Designing a minibinder against a Rhodococcus flavin reductase family protein

The target is a flavin reductase family protein from Rhodococcus, possibly just one domain of it. The site includes the target strand from Glu122 to Asn129, nearby nonpolar residues such as Phe27, Leu35 and Val101, and loops near both ends of the chain. All structures and binding effects described here are computed, not measured.

Target sequence: MAAWATGCAVITAEHAGEKVAMVCNSFNAVSLDPLLVSWCAARTSSSIEAWSEVTSWAVHILAEDQQALVEKFSRKGADKFADIDTFTGTNGAPLLDGCSVVLECDTWRRYDGGDHIILVGEVNTLTVNSRKSLVQADGQFLSR

The starting binder, 67 residues long: GPDTEKIDLTKNSKGYLIIFPSLKDVGAADAKDEKEMEKKIEEYKKEVKKEVGDKDYKIIVILLPDN

Co-folded model of the target and the binder:
Amino acid sequence: MAAWATGCAVITAEHAGEKVAMVCNSFNAVSLDPLLVSWCAARTSSSIEAWSEVTSWAVHILAEDQQALVEKFSRKGADKFADIDTFTGTNGAPLLDGCSVVLECDTWRRYDGGDHIILVGEVNTLTVNSRKSLVQADGQFLSR
Amino acid sequence: GPDTEKIDLTKNSKGYLIIFPSLKDVGAADAKDEKEMEKKIEEYKKEVKKEVGDKDYKIIVILLPDN
């Protein structure tokens, strides 16, 4: 029997001198050349001003031993970066260590997605750890 | 670490094909073990390579969970 971790992505950025983060389940590929990816930021996000303005951000596909980060970054109103070490990416985005994949992106376009903002980014740097992935556990079965 | 690869796509994008299929897209949703999973991924890479031409790309597959 298998337990699956969620394939949630964690998006990070720096805005107004502060680190911001959001968990998303809307990550998609958009284009192969240029390499474009997309995700959606809910307009109810406490950091929506950041998501409306940032030009550099990073997508983290978490490793299986990083479930606690999903929980921490999903909490509303908490200091999401308390006791979390970050380092600065080439594009200036704060990066999380130990992830399965890190995509450092520059904003390509934003689109009105109703109750979300659709963010499209051009991927400039890809970091891959070939032995790690995170798949959401939801009991003995994934919802099929 | 020794299993970590960092790729600067502003300089090297033409040698890489980076794709984000789901387990379902790869045909691996019913894979019984890691070895069968790896076989499905390699078969998928071969099919992708046929579609983009017989070029010497390094194909990187990043699996996303099914939604």

Binder residues 3 to 9 run alongside the target strand, making backbone hydrogen bonds, while the binder's Ile18, Phe20, Ile60, Ile62 and Leu64 rest on nonpolar side chains. Each variant is built on, and compared with, the current lead, which is initially this design.

The first variant is D3E/M37V. Binder Asp3 hydrogen-bonds to target Ser130 and forms a salt bridge with Arg131; Met37, in the binder's helix, has no steady contact. Predicted binding is essentially unchanged, and the lead stays. In a shifted pose, Glu3 keeps only the backbone-to-backbone bond to Ser130, suggesting that the salt bridge is dispensable.

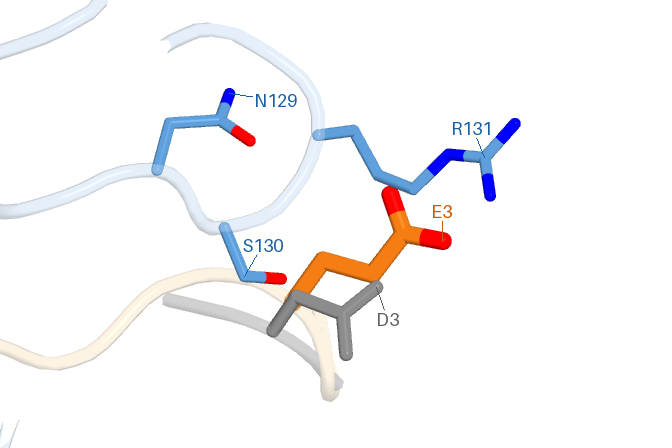
D3E beside target Asn129, Ser130 and Arg131, with the old side chain gray, the new one orange and target residues blue. Here and below, any dashes link polar atoms that lie close in one sampled model; the text counts only contacts that most of the models share.

E5D/L9M alters binder Glu5, backbone-bonded to target Val128, and Leu9, which lies against Val123 and Asn124. The result is a predicted loss. The backbone bonds survive and Met9 also reaches target Leu126, but the pose moves, separating binder Phe20 from target Leu103 and binder Ile60 from Leu126. That lost packing may be the cost.

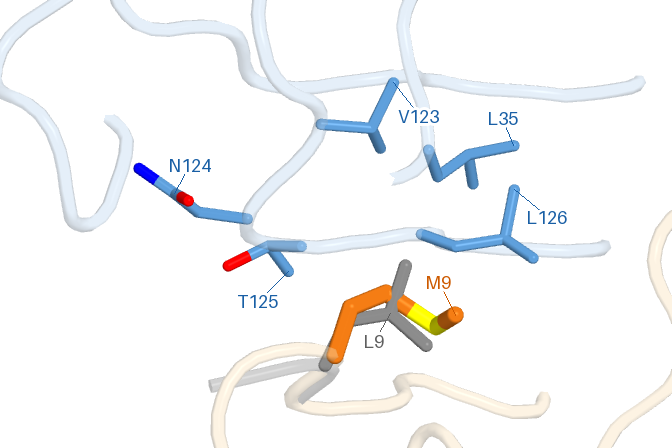
L9M with target Leu35 and Val123 to Leu126.

In T10K/S13G/I41V, only binder Thr10 starts with a steady target partner, Asn124. The calculation favors this variant, which becomes the current lead. The pose shifts, yet Lys10 still meets Asn124 and the other two positions remain off the interface, so the contacts do not explain the gain.

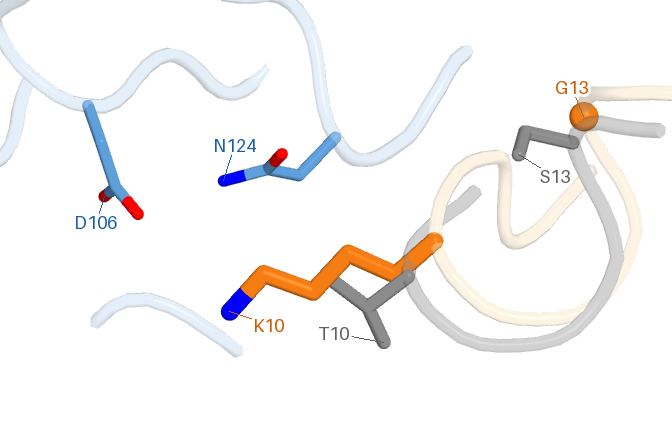
T10K and S13G with target Asp106 and Asn124.

K24R/A31L/I60L/I62M changes two noncontacting loop residues along with binder Ile60 and Ile62, which rest on target Leu126 and Val101, respectively. It badly underperforms in silico, and no reliable bound arrangement emerges. Isoleucine's beta-branched shape suits strands, so replacing both may unsettle this one, although the loop substitutions could contribute.

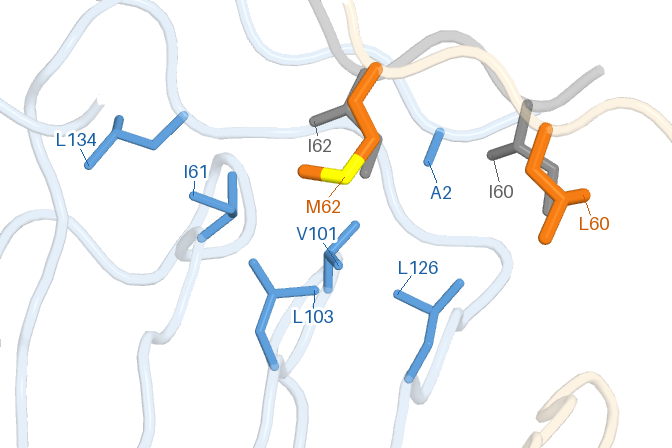
I62M and I60L near target Ile61, Val101, Leu103 and Leu126.

Next comes F20I/D25F/N67H. Binder Phe20 sits against target Phe27, Ala29 and Leu103, while Asp25 and Asn67 have no lasting partners. The predicted loss is large, with the binder's placement left uncertain. Isoleucine plausibly cannot fill the space that the aromatic ring occupies.

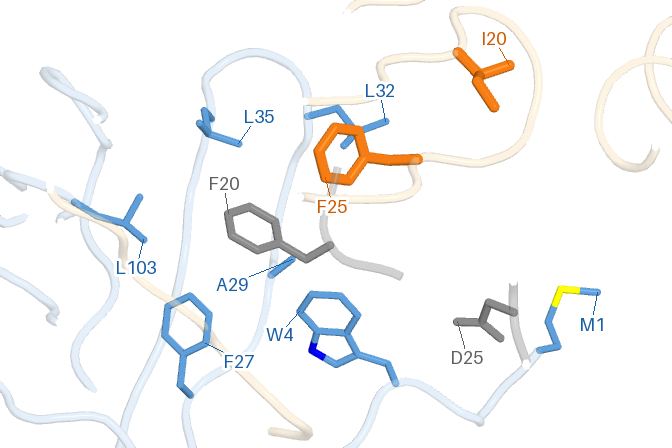
F20I and D25F, overlaid on the earlier pose, near target Phe27, Ala29, Leu32 and Leu103.

D3T/K10Y/M37I replaces binder Asp3, paired with target Ser130 and Arg131, Lys10, beside target Asn124, and the noncontacting Met37. The calculation strongly disfavors it and finds no convincing pose. Since Glu3 gave up the Arg131 salt bridge harmlessly, that alone is an unlikely explanation, and the cause remains open.

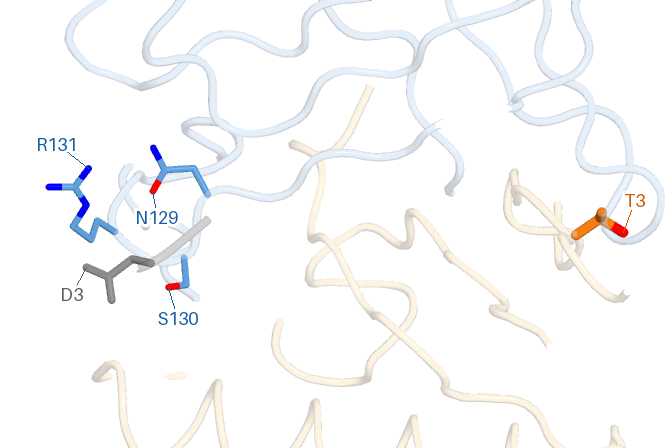
D3T, overlaid on the earlier pose, with target Asn129, Ser130 and Arg131.

L23T/E38L concerns a loop residue and a helix residue of the binder, neither in steady contact with the target. Predicted binding holds level, so the lead is retained. The new side chains also stay clear, probably explaining the indifference.

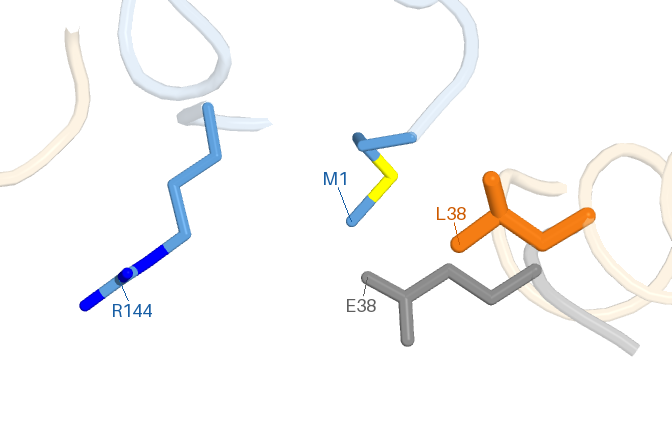
E38L with target Met1 and Arg144.

In I18S/M37Y/L63I/D66I, binder Ile18 is the residue most engaged, meeting target Leu35 and Leu126; Leu63 grazes target Leu134, and the others have no steady partner. This set is predicted to impair binding severely, and no dependable complex results. A small polar serine would cover the two leucines poorly, though its effect is not isolated.

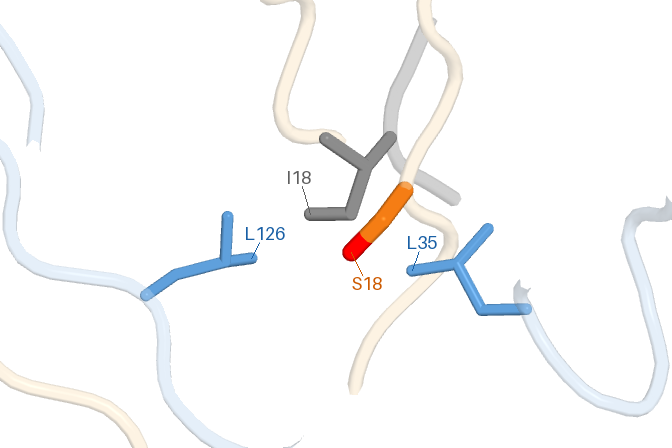
I18S with target Leu35 and Leu126.

L17Q/I18A/D30E/E38P revisits Ile18 together with binder Leu17, which touches target Leu32; Asp30 and Glu38 lie off the interface. Again the predicted loss is large and the pose unresolved. Both strand substitutions remove nonpolar surface, and proline may also disrupt the binder's helix.

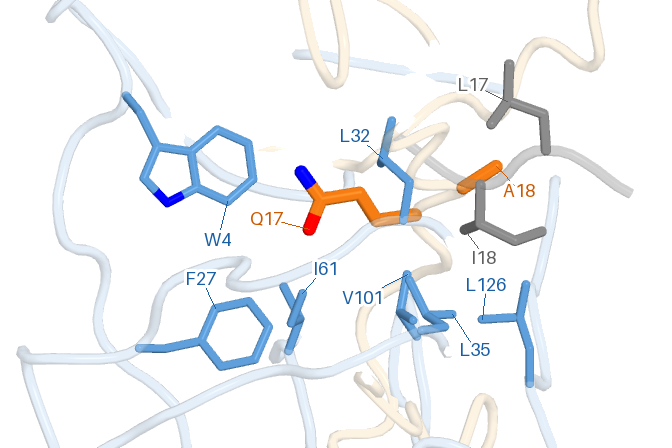
I18A and L17Q, overlaid on the earlier pose, near target Leu32, Leu35 and Leu126.

D3E/E34A/M37V/P65A combines the first variant's pair with changes at binder Glu34, hydrogen-bonded to target Ser143, and Pro65, against target Gly7. The modelled interface improves, and all four substitutions enter the current lead. In the shifted pose, Ala34 bonds backbone to backbone with Ser143 and touches Arg144, while binder Val37 reaches target Val135. Binder Phe20 gains target Leu32 and Leu35, although binder Ile18 and Ile62 each lose some packing. Because D3E/M37V was neutral earlier, E34A or P65A may matter more, perhaps by letting the binder settle against the target's C-terminal tail.

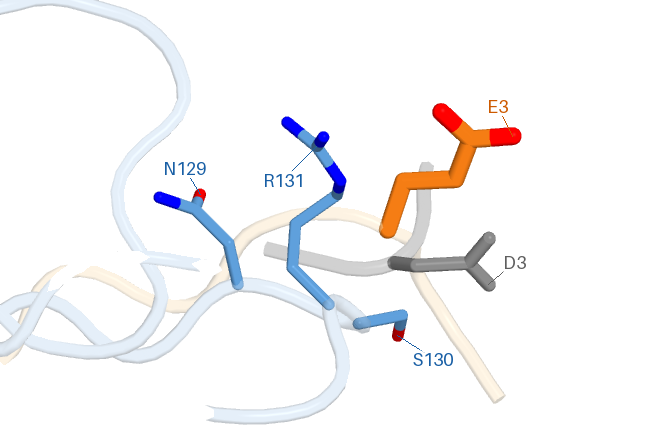
D3E with target Asn129, Ser130 and Arg131.

T4R/I7M/L9A/K35Q changes binder Thr4, hydrogen-bonded to target Asn129; Ile7, on Leu126; Leu9, on Val123, Asn124 and Leu126; and Lys35, against Arg144. It underperforms in silico. Arg4 adds a salt bridge to target Asp97 and Met7 reaches Val128, but binder Ala9 and Ile60 both lose Leu126. The added contacts apparently fail to compensate for poorer coverage of that leucine.

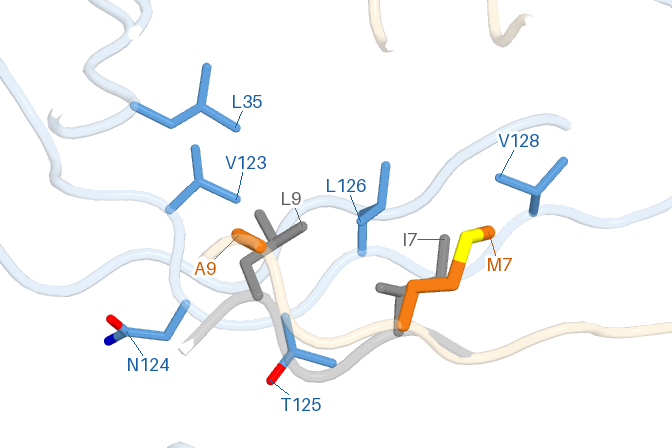
L9A and I7M with target Leu35, Val123 to Leu126, and Val128.

I19L/Y57K involves two binder residues without steady target contacts. The calculation shows no clear preference, and neither is adopted here. Leu19 merely brushes target Leu32 and Lys57 stays away, consistent with so little effect.

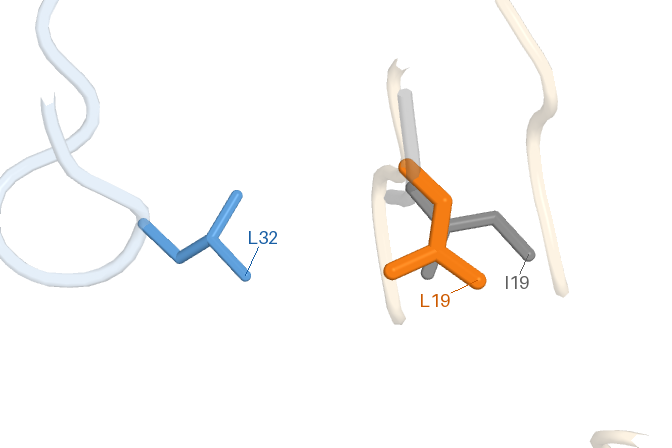
I19L with target Leu32.

I7W/A29V/K35Y replaces binder Ile7 on target Leu126, the noncontacting Ala29, and Lys35 against target Arg144. The modelled interface deteriorates sharply. Trp7 retains the backbone bond and packing, but Tyr35 only skims Ser143 and Arg144, and binder Asp33 loses Arg144. A looser hold on the tail or an awkward fit of the bulky tryptophan could be responsible.

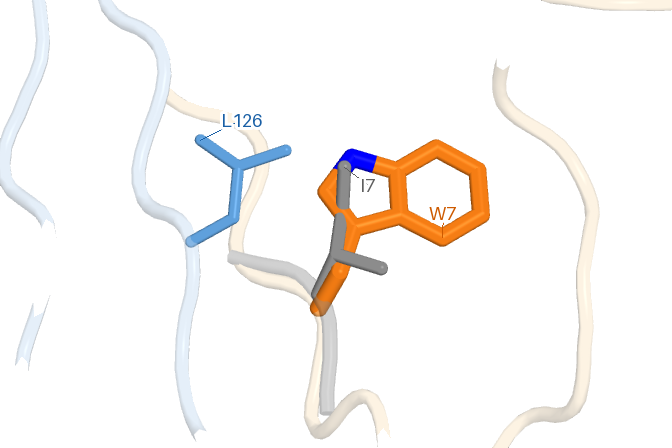
I7W with target Leu126.

I7M/F20D/K35P/D66N returns to Ile7 and Lys35, and also changes the noncontacting Asp66 and binder Phe20, now surrounded by target Phe27, Ala29, Leu32, Leu35 and Val37. A large predicted loss follows, without a trustworthy pose. Burying aspartate's charge in this oily patch should be costly, and proline may disturb the helix.

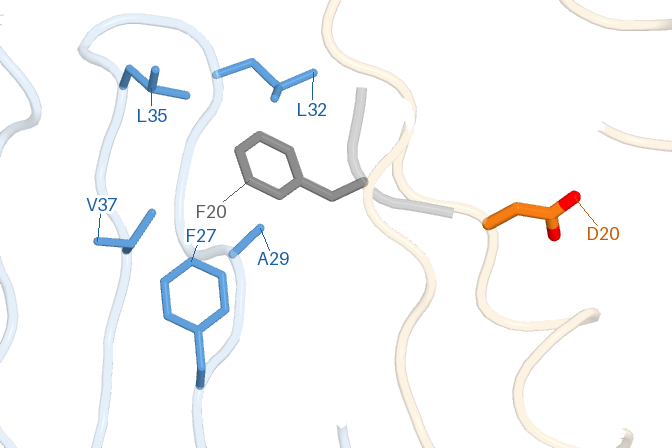
F20D, overlaid on the earlier pose, with target Phe27, Ala29, Leu32, Leu35 and Val37.

In K6R/I7E/D8S/L64A, binder Lys6 starts against target Thr90 and Thr125, Ile7 against Leu126, Asp8 just within reach of Asn124, and Leu64 against Phe27 and Asn28. The variant is heavily disfavored by the calculation. Arg6 gains a salt bridge with target Glu104, but Glu7 keeps only its backbone bond, binder Ile60 leaves Leu126, and Ala64 loses Phe27. Once more, a new charge pair seems a poor exchange for nonpolar packing.

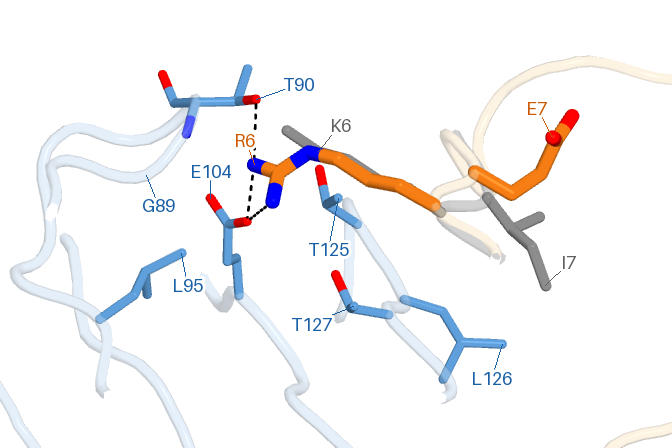
K6R and I7E near target Thr90, Glu104, Thr125 and Leu126.

I19L/E38D pairs the substitution at noncontacting binder Ile19 with one at Glu38, which in the current lead forms salt bridges with target Lys132 and Arg144. This is predicted to improve binding, and the variant becomes the current lead. Asp38 keeps both bridges, binder Ala34 adds target Val135 and Leu142, and binder Ile62 meets target Ile61, though binder Asp33 loses Arg144. Leu19 makes no steady contact and was part of a neutral pair earlier, so the shorter acid is the likelier contributor, perhaps by drawing the helix closer.

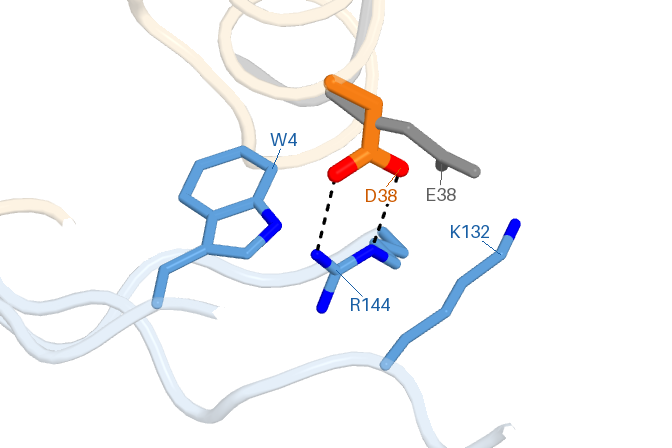
E38D with target Trp4, Lys132 and Arg144.

I18F/D33E/V37L/L64N changes binder Ile18, on target Leu35 and Leu126; Leu64, on target Phe27 and Asn28; and Asp33 and Val37, both lightly touching the target's tail. Predicted binding falls steeply. Phe18 loses Leu35, and Asn64 trades Phe27 for a hydrogen bond to the backbone of target Ala29. Binder Leu37 reaches Arg144, but Ala34 loses Val135 and Leu142 and Phe20 loses target Val37. These scattered losses of nonpolar contact probably outweigh the additions.

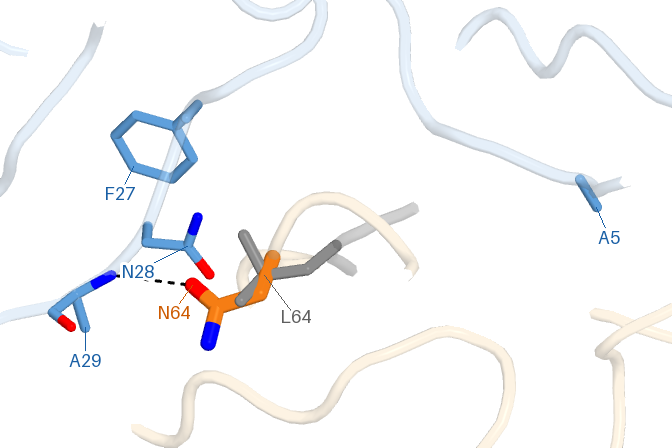
L64N with target Ala5, Phe27, Asn28 and Ala29.

The best design overall is therefore the I19L/E38D variant, which also carries T10K/S13G/I41V and D3E/E34A/M37V/P65A. It far outperforms the start in silico, and its interface is predicted with confidence.

Final sequence: GPETEKIDLKKNGKGYLILFPSLKDVGAADAKDAKEVDKKVEEYKKEVKKEVGDKDYKIIVILLADN

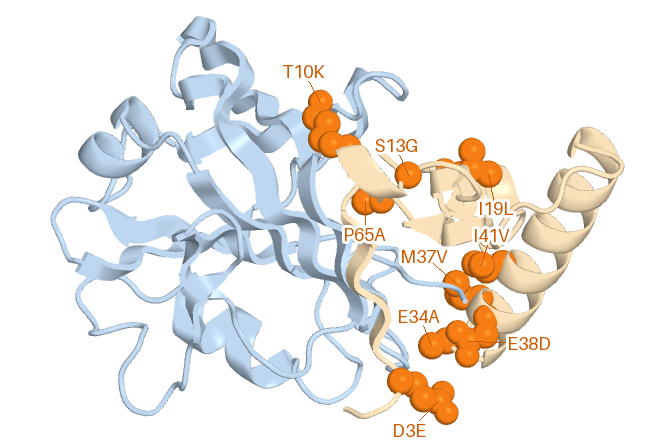
The final complex, with the target pale blue, the binder pale orange and side chains that differ from the start as orange spheres.

For this target, the predictions favor a binder strand that pairs with the backbone at Asn124, Leu126, Val128 and Ser130, backed by well-fitted nonpolar side chains. On the binder, that means Ile7, Ile18 and Ile60 around target Leu126, Leu9 on Val123, Ile62 on Ile61, Val101 and Leu103, and Leu64 on Phe27. Binder position 20 appears to need a large aromatic ring for the patch spanning target Phe27 to Val37. Around the edges, the favored design places a small Ala34 and Lys35 against the target's tail, a short acidic Asp38 by target Lys132 and Arg144, and Lys10 in a salt bridge with target Glu122.

The predictions argue against shrinking the central nonpolar residues, making them polar, or enlarging Ile7 and Ile18 to aromatics. They also discourage prolines in the helix and salt bridges gained at the expense of packing. Because substitutions were always tested in combination, these preferences for individual positions remain inferences.